# Reading a Toxin's Helical Face: Notes on a Nanobody Interface

The surface to be covered here is mostly helical. Small alanines and greasy leucines give it a smooth, oily character, and polar and charged side chains, including an arginine and a glutamine, interrupt it. A strand residue and the start of the chain add a little more at one edge. The target is a RelE/StbE family toxin from Synergistes jonesii, and the sequence shown may be one domain of it. RelE toxins are best known for cutting messenger RNA, an activity held in check by a partner antitoxin.

The binder is a nanobody, a single antibody domain that usually meets its target through three loops, CDR1 to CDR3. Numbering is sequential along each chain shown, not an antibody scheme.

Target sequence: MGKYSVRLKKSEEKALASFDASTQRAIAAKLLSLAKDPYPQGCKKIHGLKNTWRIRSGNFRIVYAVHEDILLILVIRIGDRKDVYKGM

Starting binder sequence: QVKLQESGGGLVQPGESLTLSCAVSVRIFSNFTLGWYRQAPGKQREMVASISNTGSANYLDSVKGRFTVSRDNTKNTVKLQMNSLKPEDTAIYYCNAKEKLPVFPIHYWGQGTQVTVSS

Predicted complex (target, then binder):
């Protein structure tokens, strides 16, 4: 595993299980790479949220918060590009 | 990649039994935890039974003692024996294979088979 611990909200774990397997695998690979480098090329900061970022995995977006003091990445939202705006 | 095909669903009376079967098409069958989930109309999908690669089984509390999950590593199948069926067991039953990975497990699903227990 990389330098950071990666945690997902329970709701996002359930949502992931319902995606097709190739999508699940692609997201898993992205999260593993975030554990090594939480600010990869292509990440974008989400303004208005503390140290919160978005990256892409195909048509999906991964919204995550980086807690550098405790080396934690918290995955807040995983969704299709049009769904990721809702509630944010 | 991984394909799952369920069979054995149908319409039965309360108290009767059914056996669900799932053929799992994978290269390394022994690397998976296998299981059965169900979803009734308007409800969330819930785990019914699972069986690890070492044979350890887990069950939803409401089906314990009535349902038995088993796997055959030679034939690449997982089965669910459902005894003493109740109307509350009516649902689409999905075969599931779970592959463990470092961040979260990968789930593979069958298309589902309908089980209907008349009321």
């Amino acid at each position: 595993m990389g330098k950071y611990s990666v945690r997902l909200k329970k709701s996002e774990e359930k949502a992931l299980a319902s995606f097709d397997a190739s999508t699940q695998r692609a997201i898993a690979a992205k999260l593993l790479s975030l554990a090594k480098d939480p600010y990869p090329q292509g990440c974008k900061k989400i303004h208005g949220l503390k140290n919160t970022w978005r990256i892409r995995s195909g048509n999906f977006r991964i919204v995550y918060a980086v807690h550098e003091d405790i080396l934690l990445i918290l995955v807040i939202r995983i969704g299709d590009r049009k769904d990721v705006y809702k509630g944010m | 990649q991984v394909k799952l095909q369920e069979s054995g669903g149908g319409l039965v009376q309360p108290g009767e039994s059914l056996t669900l079967s799932c053929a799992v098409s994978v290269r390394i069958f022994s690397n998976f935890t296998l299981g059965w989930y169900r979803q009734a109309p308007g409800k969330q999908r819930e785990m019914v039974a699972s069986i690890s690669n070492t044979g350890s089984a887990n069950y939803l509390d409401s089906v314990k003692g009535r349902f038995t999950v088993s796997r055959d590593n030679t034939k690449n199948t997982v089965k669910l024996q459902m005894n003493s069926l109740k109307p509350e067991d009516t649902a689409i039953y999905y075969c599931n294979a779970k592959e463990k990975l470092p961040v979260f497990p990968i789930h593979y699903w069958g298309q589902g088979t309908q089980v209907t227990v008349s009321s």

Nothing here was measured: the complexes are model-generated, and the effects on binding are predictions made by scoring those modelled interfaces.

In the starting model, CDR3 does the work. The binder's E99 forms a salt bridge with the target's R25. Its P102 and V103 reach M1, V6, L31 and L32 of the target, while F104 sits among L8, L16, Q24, I27, A28 and L31. Next along the loop, I106 rests against A21, Q24 and R25. H107 touches A17 and hydrogen-bonds to Q24 through its backbone, and Y108 touches A21 and hydrogen-bonds to R25. Just past the loop, the framework residue W109 uses its side chain to hydrogen-bond to the backbone of A17.

Each round mutates the template, meaning the best design so far. A mutation is kept only if the prediction improves.

## Round 1: I106T

Swapping isoleucine for threonine at binder position 106 is predicted to be strongly harmful, so the template stays as it is. I106 lies in CDR3, where its greasy side chain covers the target's A21, Q24 and R25. With T106, the model no longer settles on a reliable placement for the residue, and those contacts can't be counted on. Threonine is smaller and more polar, which probably suits the contact with A21 less well.

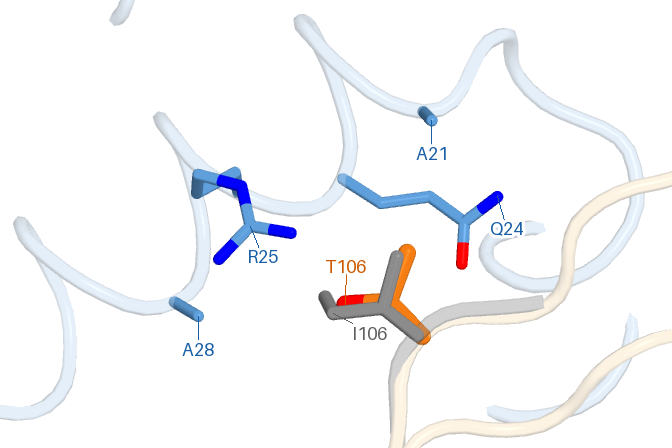
Close-up of I106T, with the variant laid onto the earlier design's pose: the old side chain is gray, the new one orange, and the target's A21, Q24, R25 and A28 are blue. In every panel, a dashed line is a polar contact in that particular model; the description keeps to bonds found in a majority of the models.

## Round 2: E99D

This mutation keeps the negative charge at position 99 but shortens the side chain that carries it. It is predicted to be harmful, and the template is unchanged. In the template, CDR3 residue E99 makes a salt bridge with the target's R25. For D99, the model offers no dependable position, so the salt bridge can't be assumed to survive. A likely reading is that charge alone isn't enough here, and that aspartate's shorter reach costs something.

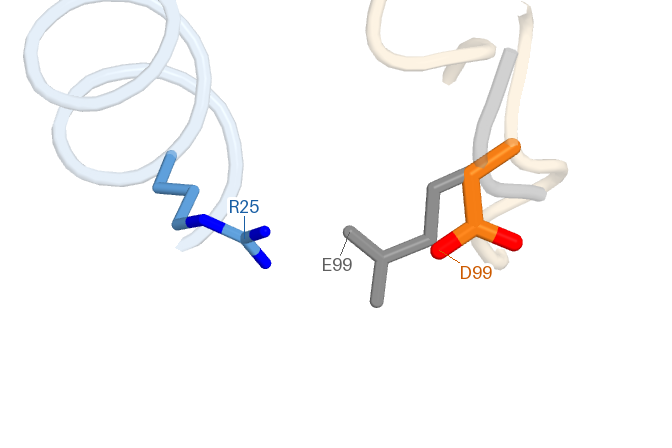
Close-up of E99D, with the target's R25 drawn.

## Round 3: H107V and Y108V

Two neighbours near the end of CDR3 both become valine. Together, the mutations are predicted to be harmful, and neither is carried forward. Before the change, H107 touches the target's A17 and hydrogen-bonds to Q24 through its backbone, while Y108 touches A21 and hydrogen-bonds to R25. Afterwards, neither valine is placed with confidence. Valine's side chain can't form hydrogen bonds, so losing the tyrosine's bond to R25 may contribute. The pair was tested as a unit, however, and the result can't be divided between the two positions.

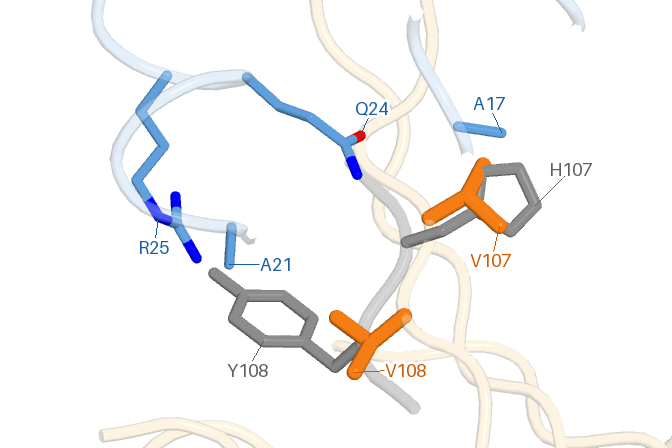
Close-up of H107V and Y108V, with the target's A17, A21, Q24 and R25 drawn.

## Round 4: E99Y and Y108S

Here position 99 gains a tyrosine as position 108 loses one. The combination is predicted to be strongly harmful, and the template stands. The original E99 pairs with the target's R25, and the original Y108 also hydrogen-bonds to R25 while touching A21. Neither Y99 nor S108 has a trustworthy placement in the model. Tyrosine is neutral, so it can't replace the glutamate's salt bridge, which may be part of the problem. This round alone can't say how much each mutation matters.

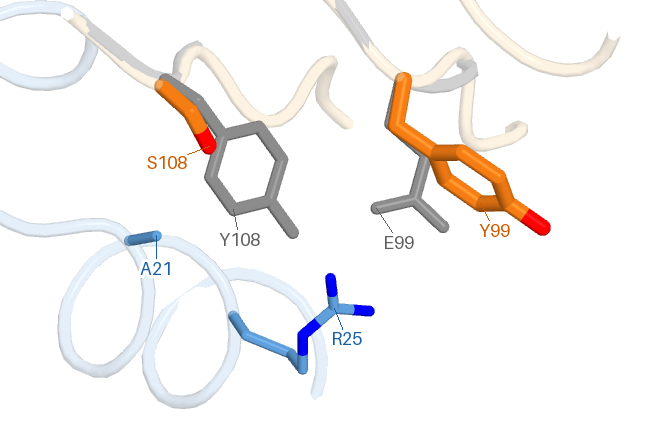
Close-up of E99Y and Y108S, with the variant laid onto the earlier design's pose and the target's A21 and R25 drawn.

## Round 5: F104N

Replacing phenylalanine with asparagine at position 104 is predicted to be strongly harmful, and F104 remains in the template. This CDR3 residue has the broadest set of contacts in the starting interface: L8, L16, Q24, I27, A28 and L31 of the target, most of them hydrophobic. The model can't place N104 reliably against any of them. Asparagine is small and polar, probably a poor match for so greasy a neighbourhood.

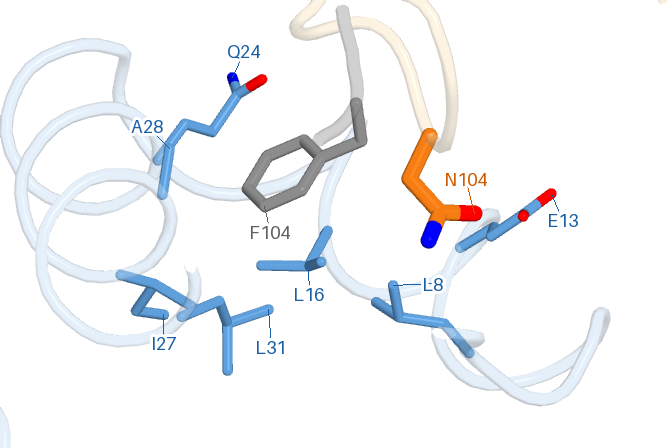
Close-up of F104N, with the variant laid onto the earlier design's pose and the target's L8, E13, L16, Q24, I27, A28 and L31 drawn.

## Round 6: E99V

Position 99 now receives valine, which has no charge at all. The mutation is predicted to be strongly harmful, and the template keeps its glutamate. E99 holds the target's R25 in a salt bridge, whereas V99 has no settled position in the model. Since valine can't form a salt bridge, an unanswered arginine is a reasonable explanation.

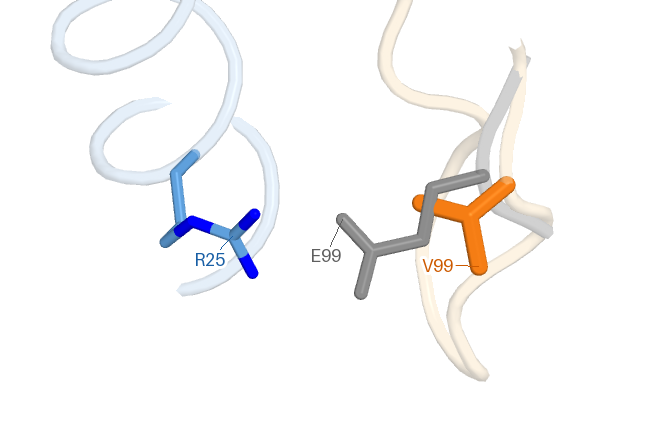
Close-up of E99V, with the variant laid onto the earlier design's pose and the target's R25 drawn.

## Round 7: Y108S

Serine replaces tyrosine at position 108, this time with no other change. It is predicted to be harmless, leaving binding about where it was. With no gain to justify a switch, the template keeps Y108. That tyrosine touches the target's A21 and hydrogen-bonds to R25, while S108 only grazes A21. So the visible contacts shrink without a matching predicted loss, which suggests that the tyrosine's contribution is modest. It also makes E99Y the likelier source of the trouble when these two positions changed together.

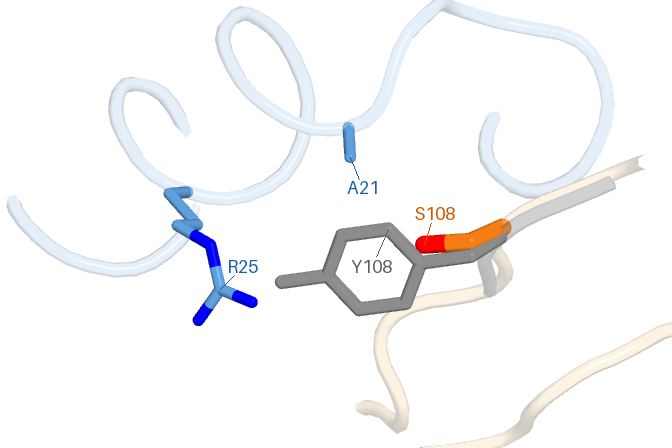
Close-up of Y108S, with the target's A21 and R25 drawn.

## Round 8: F104L and H107M

Leucine goes in at 104 and methionine at 107. The pair is predicted to be harmful, and the template doesn't change. F104 had been resting among L8, L16, Q24, I27, A28 and L31 of the target, and H107 had been touching A17, with a backbone hydrogen bond to Q24. Neither new side chain is confidently placed. Both replacements are hydrophobic, so loss of greasiness at 104 is not an obvious explanation. The two effects remain entangled.

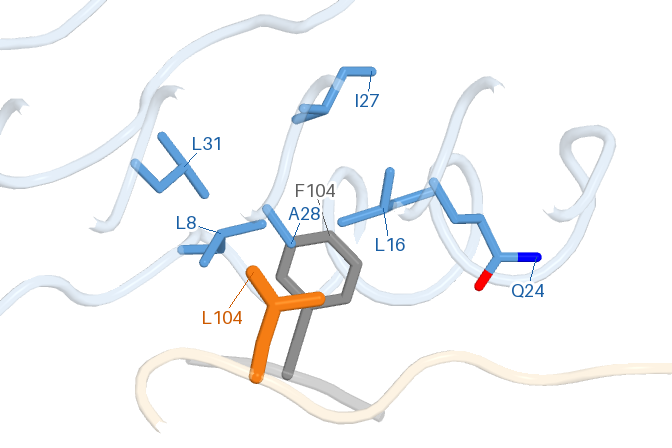
Close-up of F104L, with the target's L8, L16, Q24, I27, A28 and L31 drawn.

## Round 9: I28G and T33G

Both mutations fall in CDR1, and both put in glycine, which has no side chain beyond a hydrogen. Together they are predicted to be helpful, so they enter the template. Neither I28 nor T33 had a steady contact with the target, and the glycines have none either. The contacts therefore don't explain the gain, and there is no telling which of the two matters more.

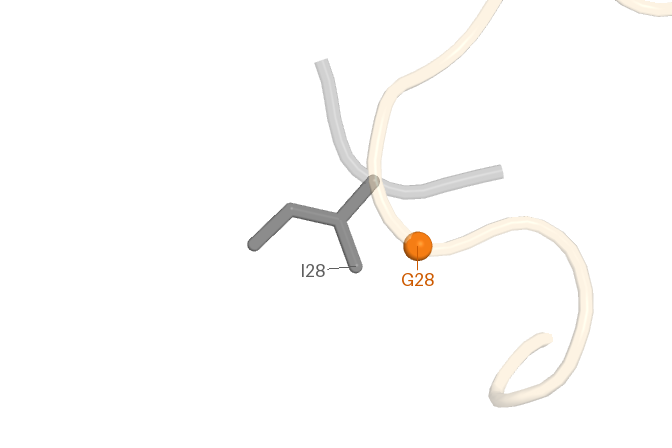
Close-up of I28G, where no target residue is close enough to be drawn.

## Round 10: N58D

In CDR2, asparagine gives way to aspartate, which is similar in size but negatively charged. The mutation is predicted to be helpful, and D58 joins the template alongside G28 and G33. Like the CDR1 positions, residue 58 has no steady contact with the target before or after the change. Again, the modelled contacts offer no reason for the improvement.

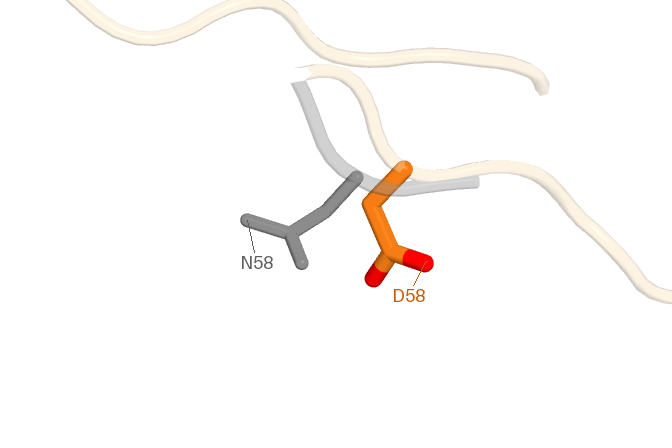
Close-up of N58D, where no target residue is close enough to be drawn.

## Round 11: F104L

Leucine returns to position 104, now alone and on the updated template. It is predicted to be harmless, with no real change in binding, so F104 stays. In this template, F104 touches the target's L16, Q24, I27, A28 and L31, and L104 keeps only L16 and A28. Leucine is smaller and not aromatic, but it is still hydrophobic, which may be what this spot chiefly asks for. The result also shifts suspicion towards H107M in the earlier pair, though cautiously, because the template has changed since then.

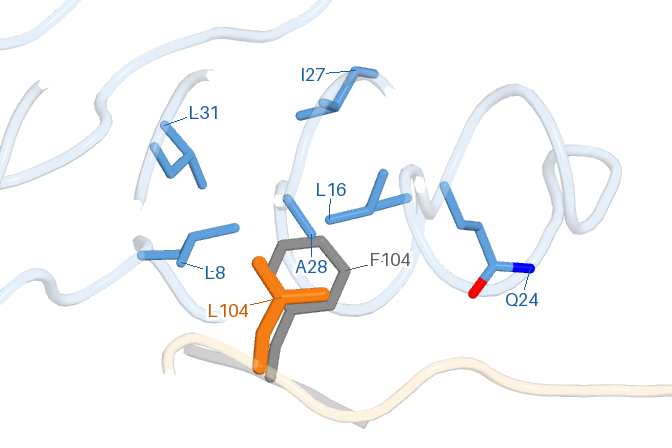
Close-up of F104L, with the target's L8, L16, Q24, I27, A28 and L31 drawn.

## Round 12: E99Y

Tyrosine is tried again at position 99, without a partner. It is predicted to be strongly harmful, and E99 is retained. The salt bridge to the target's R25 is once more the contact at stake, and Y99 has no reliable placement to offer instead. An aromatic ring doesn't appear to compensate for the missing negative charge.

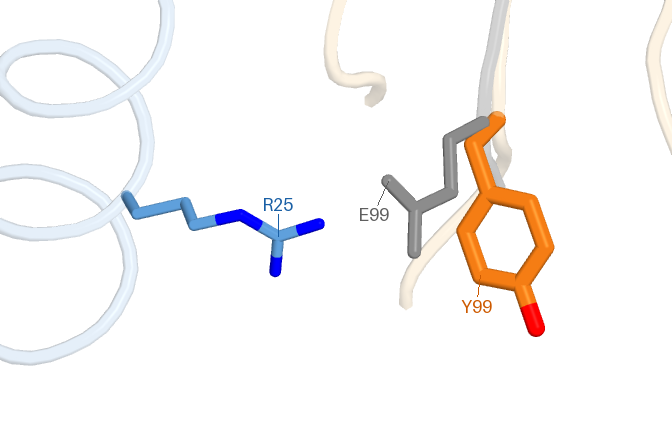
Close-up of E99Y, with the variant laid onto the earlier design's pose and the target's R25 drawn.

## Round 13: I106E

Glutamate replaces isoleucine at position 106. This is predicted to be strongly harmful, and the template keeps I106. The isoleucine covers A21, Q24 and R25 of the target, but the model finds no convincing position for E106. One might hope that a new negative charge would please R25. More probably, a charged group is simply a poor substitute for a greasy one at this spot.

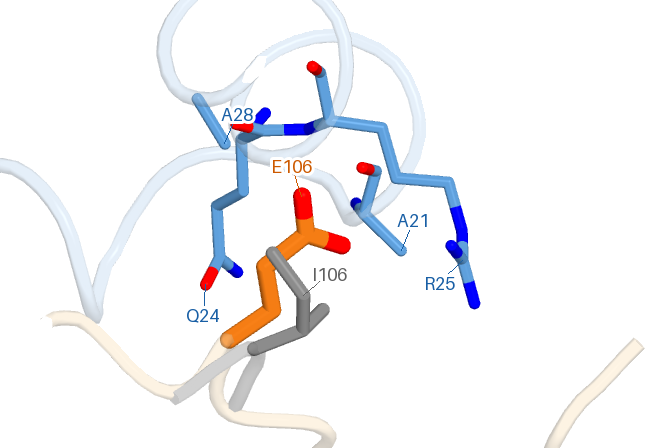
Close-up of I106E, with the variant laid onto the earlier design's pose and the target's A21, Q24, R25 and A28 drawn.

## Round 14: Y108R

Arginine takes the place of tyrosine at position 108. The prediction is strongly harmful, and Y108 remains. It had been touching the target's A21 and hydrogen-bonding to R25, whereas R108 isn't placed with any confidence. Two positive charges repel, so an arginine facing the target's own arginine is a plausible source of the penalty. The small, neutral serine tried here earlier brings no such conflict.

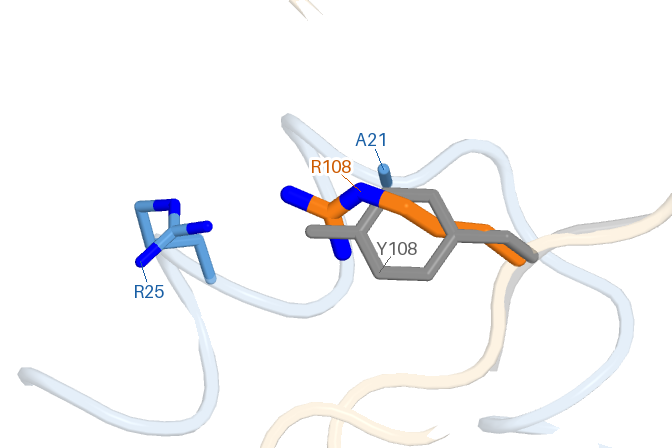
Close-up of Y108R, with the target's A21 and R25 drawn.

## Round 15: L101F

Phenylalanine replaces leucine at position 101 in CDR3. It is predicted to be strongly helpful and becomes part of the template. L101 had only a marginal contact with the target's R25, while F101 rests against both R25 and A28. The larger aromatic side chain probably covers more of the surface. Its neighbours shift too: P102 gains contact with L32, and F104 gives up I27, A28 and L31 while gaining E13 and A17. The benefit may therefore belong to the rearranged loop as much as to the new ring itself.

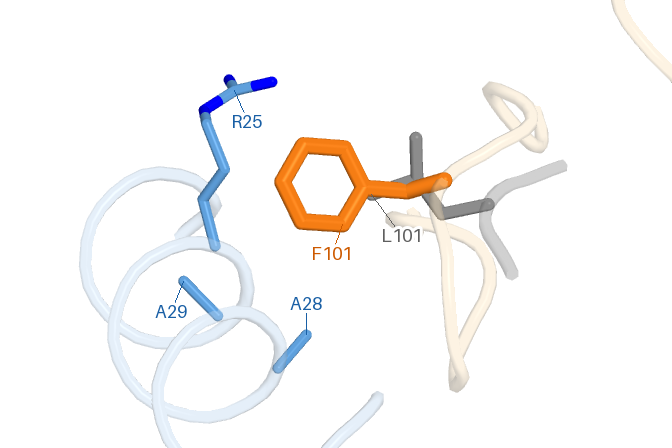
Close-up of L101F, with the target's R25, A28 and A29 drawn.

## Round 16: H107I

Isoleucine replaces histidine at position 107. It is predicted to be strongly harmful, and the template keeps H107. Yet the listed contacts are identical: both residues touch the target's A17 and hydrogen-bond to Q24 through the backbone. The contacts don't explain this result, and it is better to say so than to invent a cause.

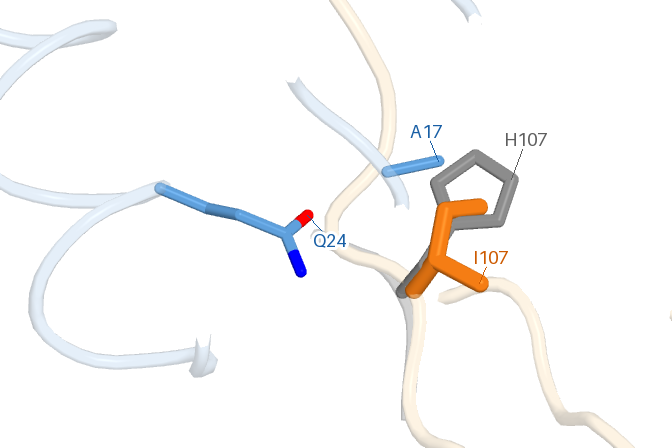
Close-up of H107I, with the target's A17 and Q24 drawn.

## The final design

The best design is the template that came out of round 15. It carries I28G, T33G, N58D and L101F, and is predicted to bind far better than the starting nanobody. Whether it binds in reality is unknown.

Final binder sequence: QVKLQESGGGLVQPGESLTLSCAVSVRGFSNFGLGWYRQAPGKQREMVASISNTGSADYLDSVKGRFTVSRDNTKNTVKLQMNSLKPEDTAIYYCNAKEKFPVFPIHYWGQGTQVTVSS

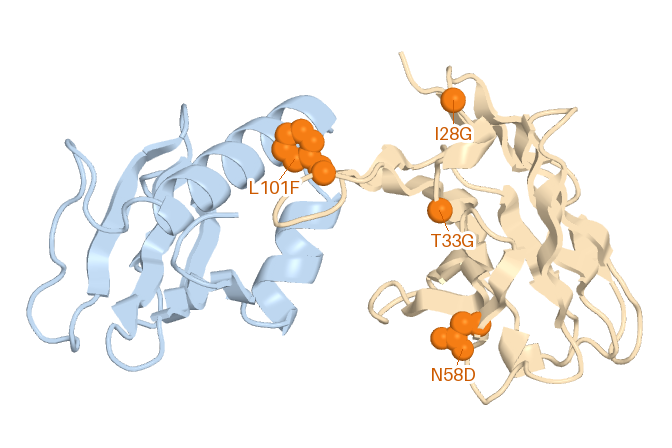
The whole final complex, with the target in pale blue, the binder in pale orange, and the side chains that differ from the start shown as orange spheres.

## What this target wants from a binder

The predictions favor a CDR3 that matches the helical face's mix of oil and charge. At binder position 99, they favor glutamate opposite the target's R25: aspartate is predicted to be worse, and valine and tyrosine much worse. At 101, a phenylalanine against R25 and A28 is the most valuable single change seen.

Position 104 wants a hydrophobic side chain near L16. Phenylalanine and leucine score alike when leucine is tested alone, while polar asparagine does badly. Position 106 favors greasy isoleucine beside A21, Q24 and R25, and neither threonine nor glutamate is a good stand-in.

Position 107 is best left as histidine. Isoleucine is predicted to be strongly harmful there, and valine and methionine appear only in harmful pairs, so their own effects are less certain. Position 108 is more forgiving: serine is tolerated, but arginine, facing R25, is best avoided. Valine there was tested only alongside a change at 107. P102, V103 and W109 also touch the target, but were never mutated, so their importance remains an assumption.

Finally, the changes in CDR1 and CDR2 are a reminder that predicted gains can come from residues that never touch the target, even when the contacts can't say why.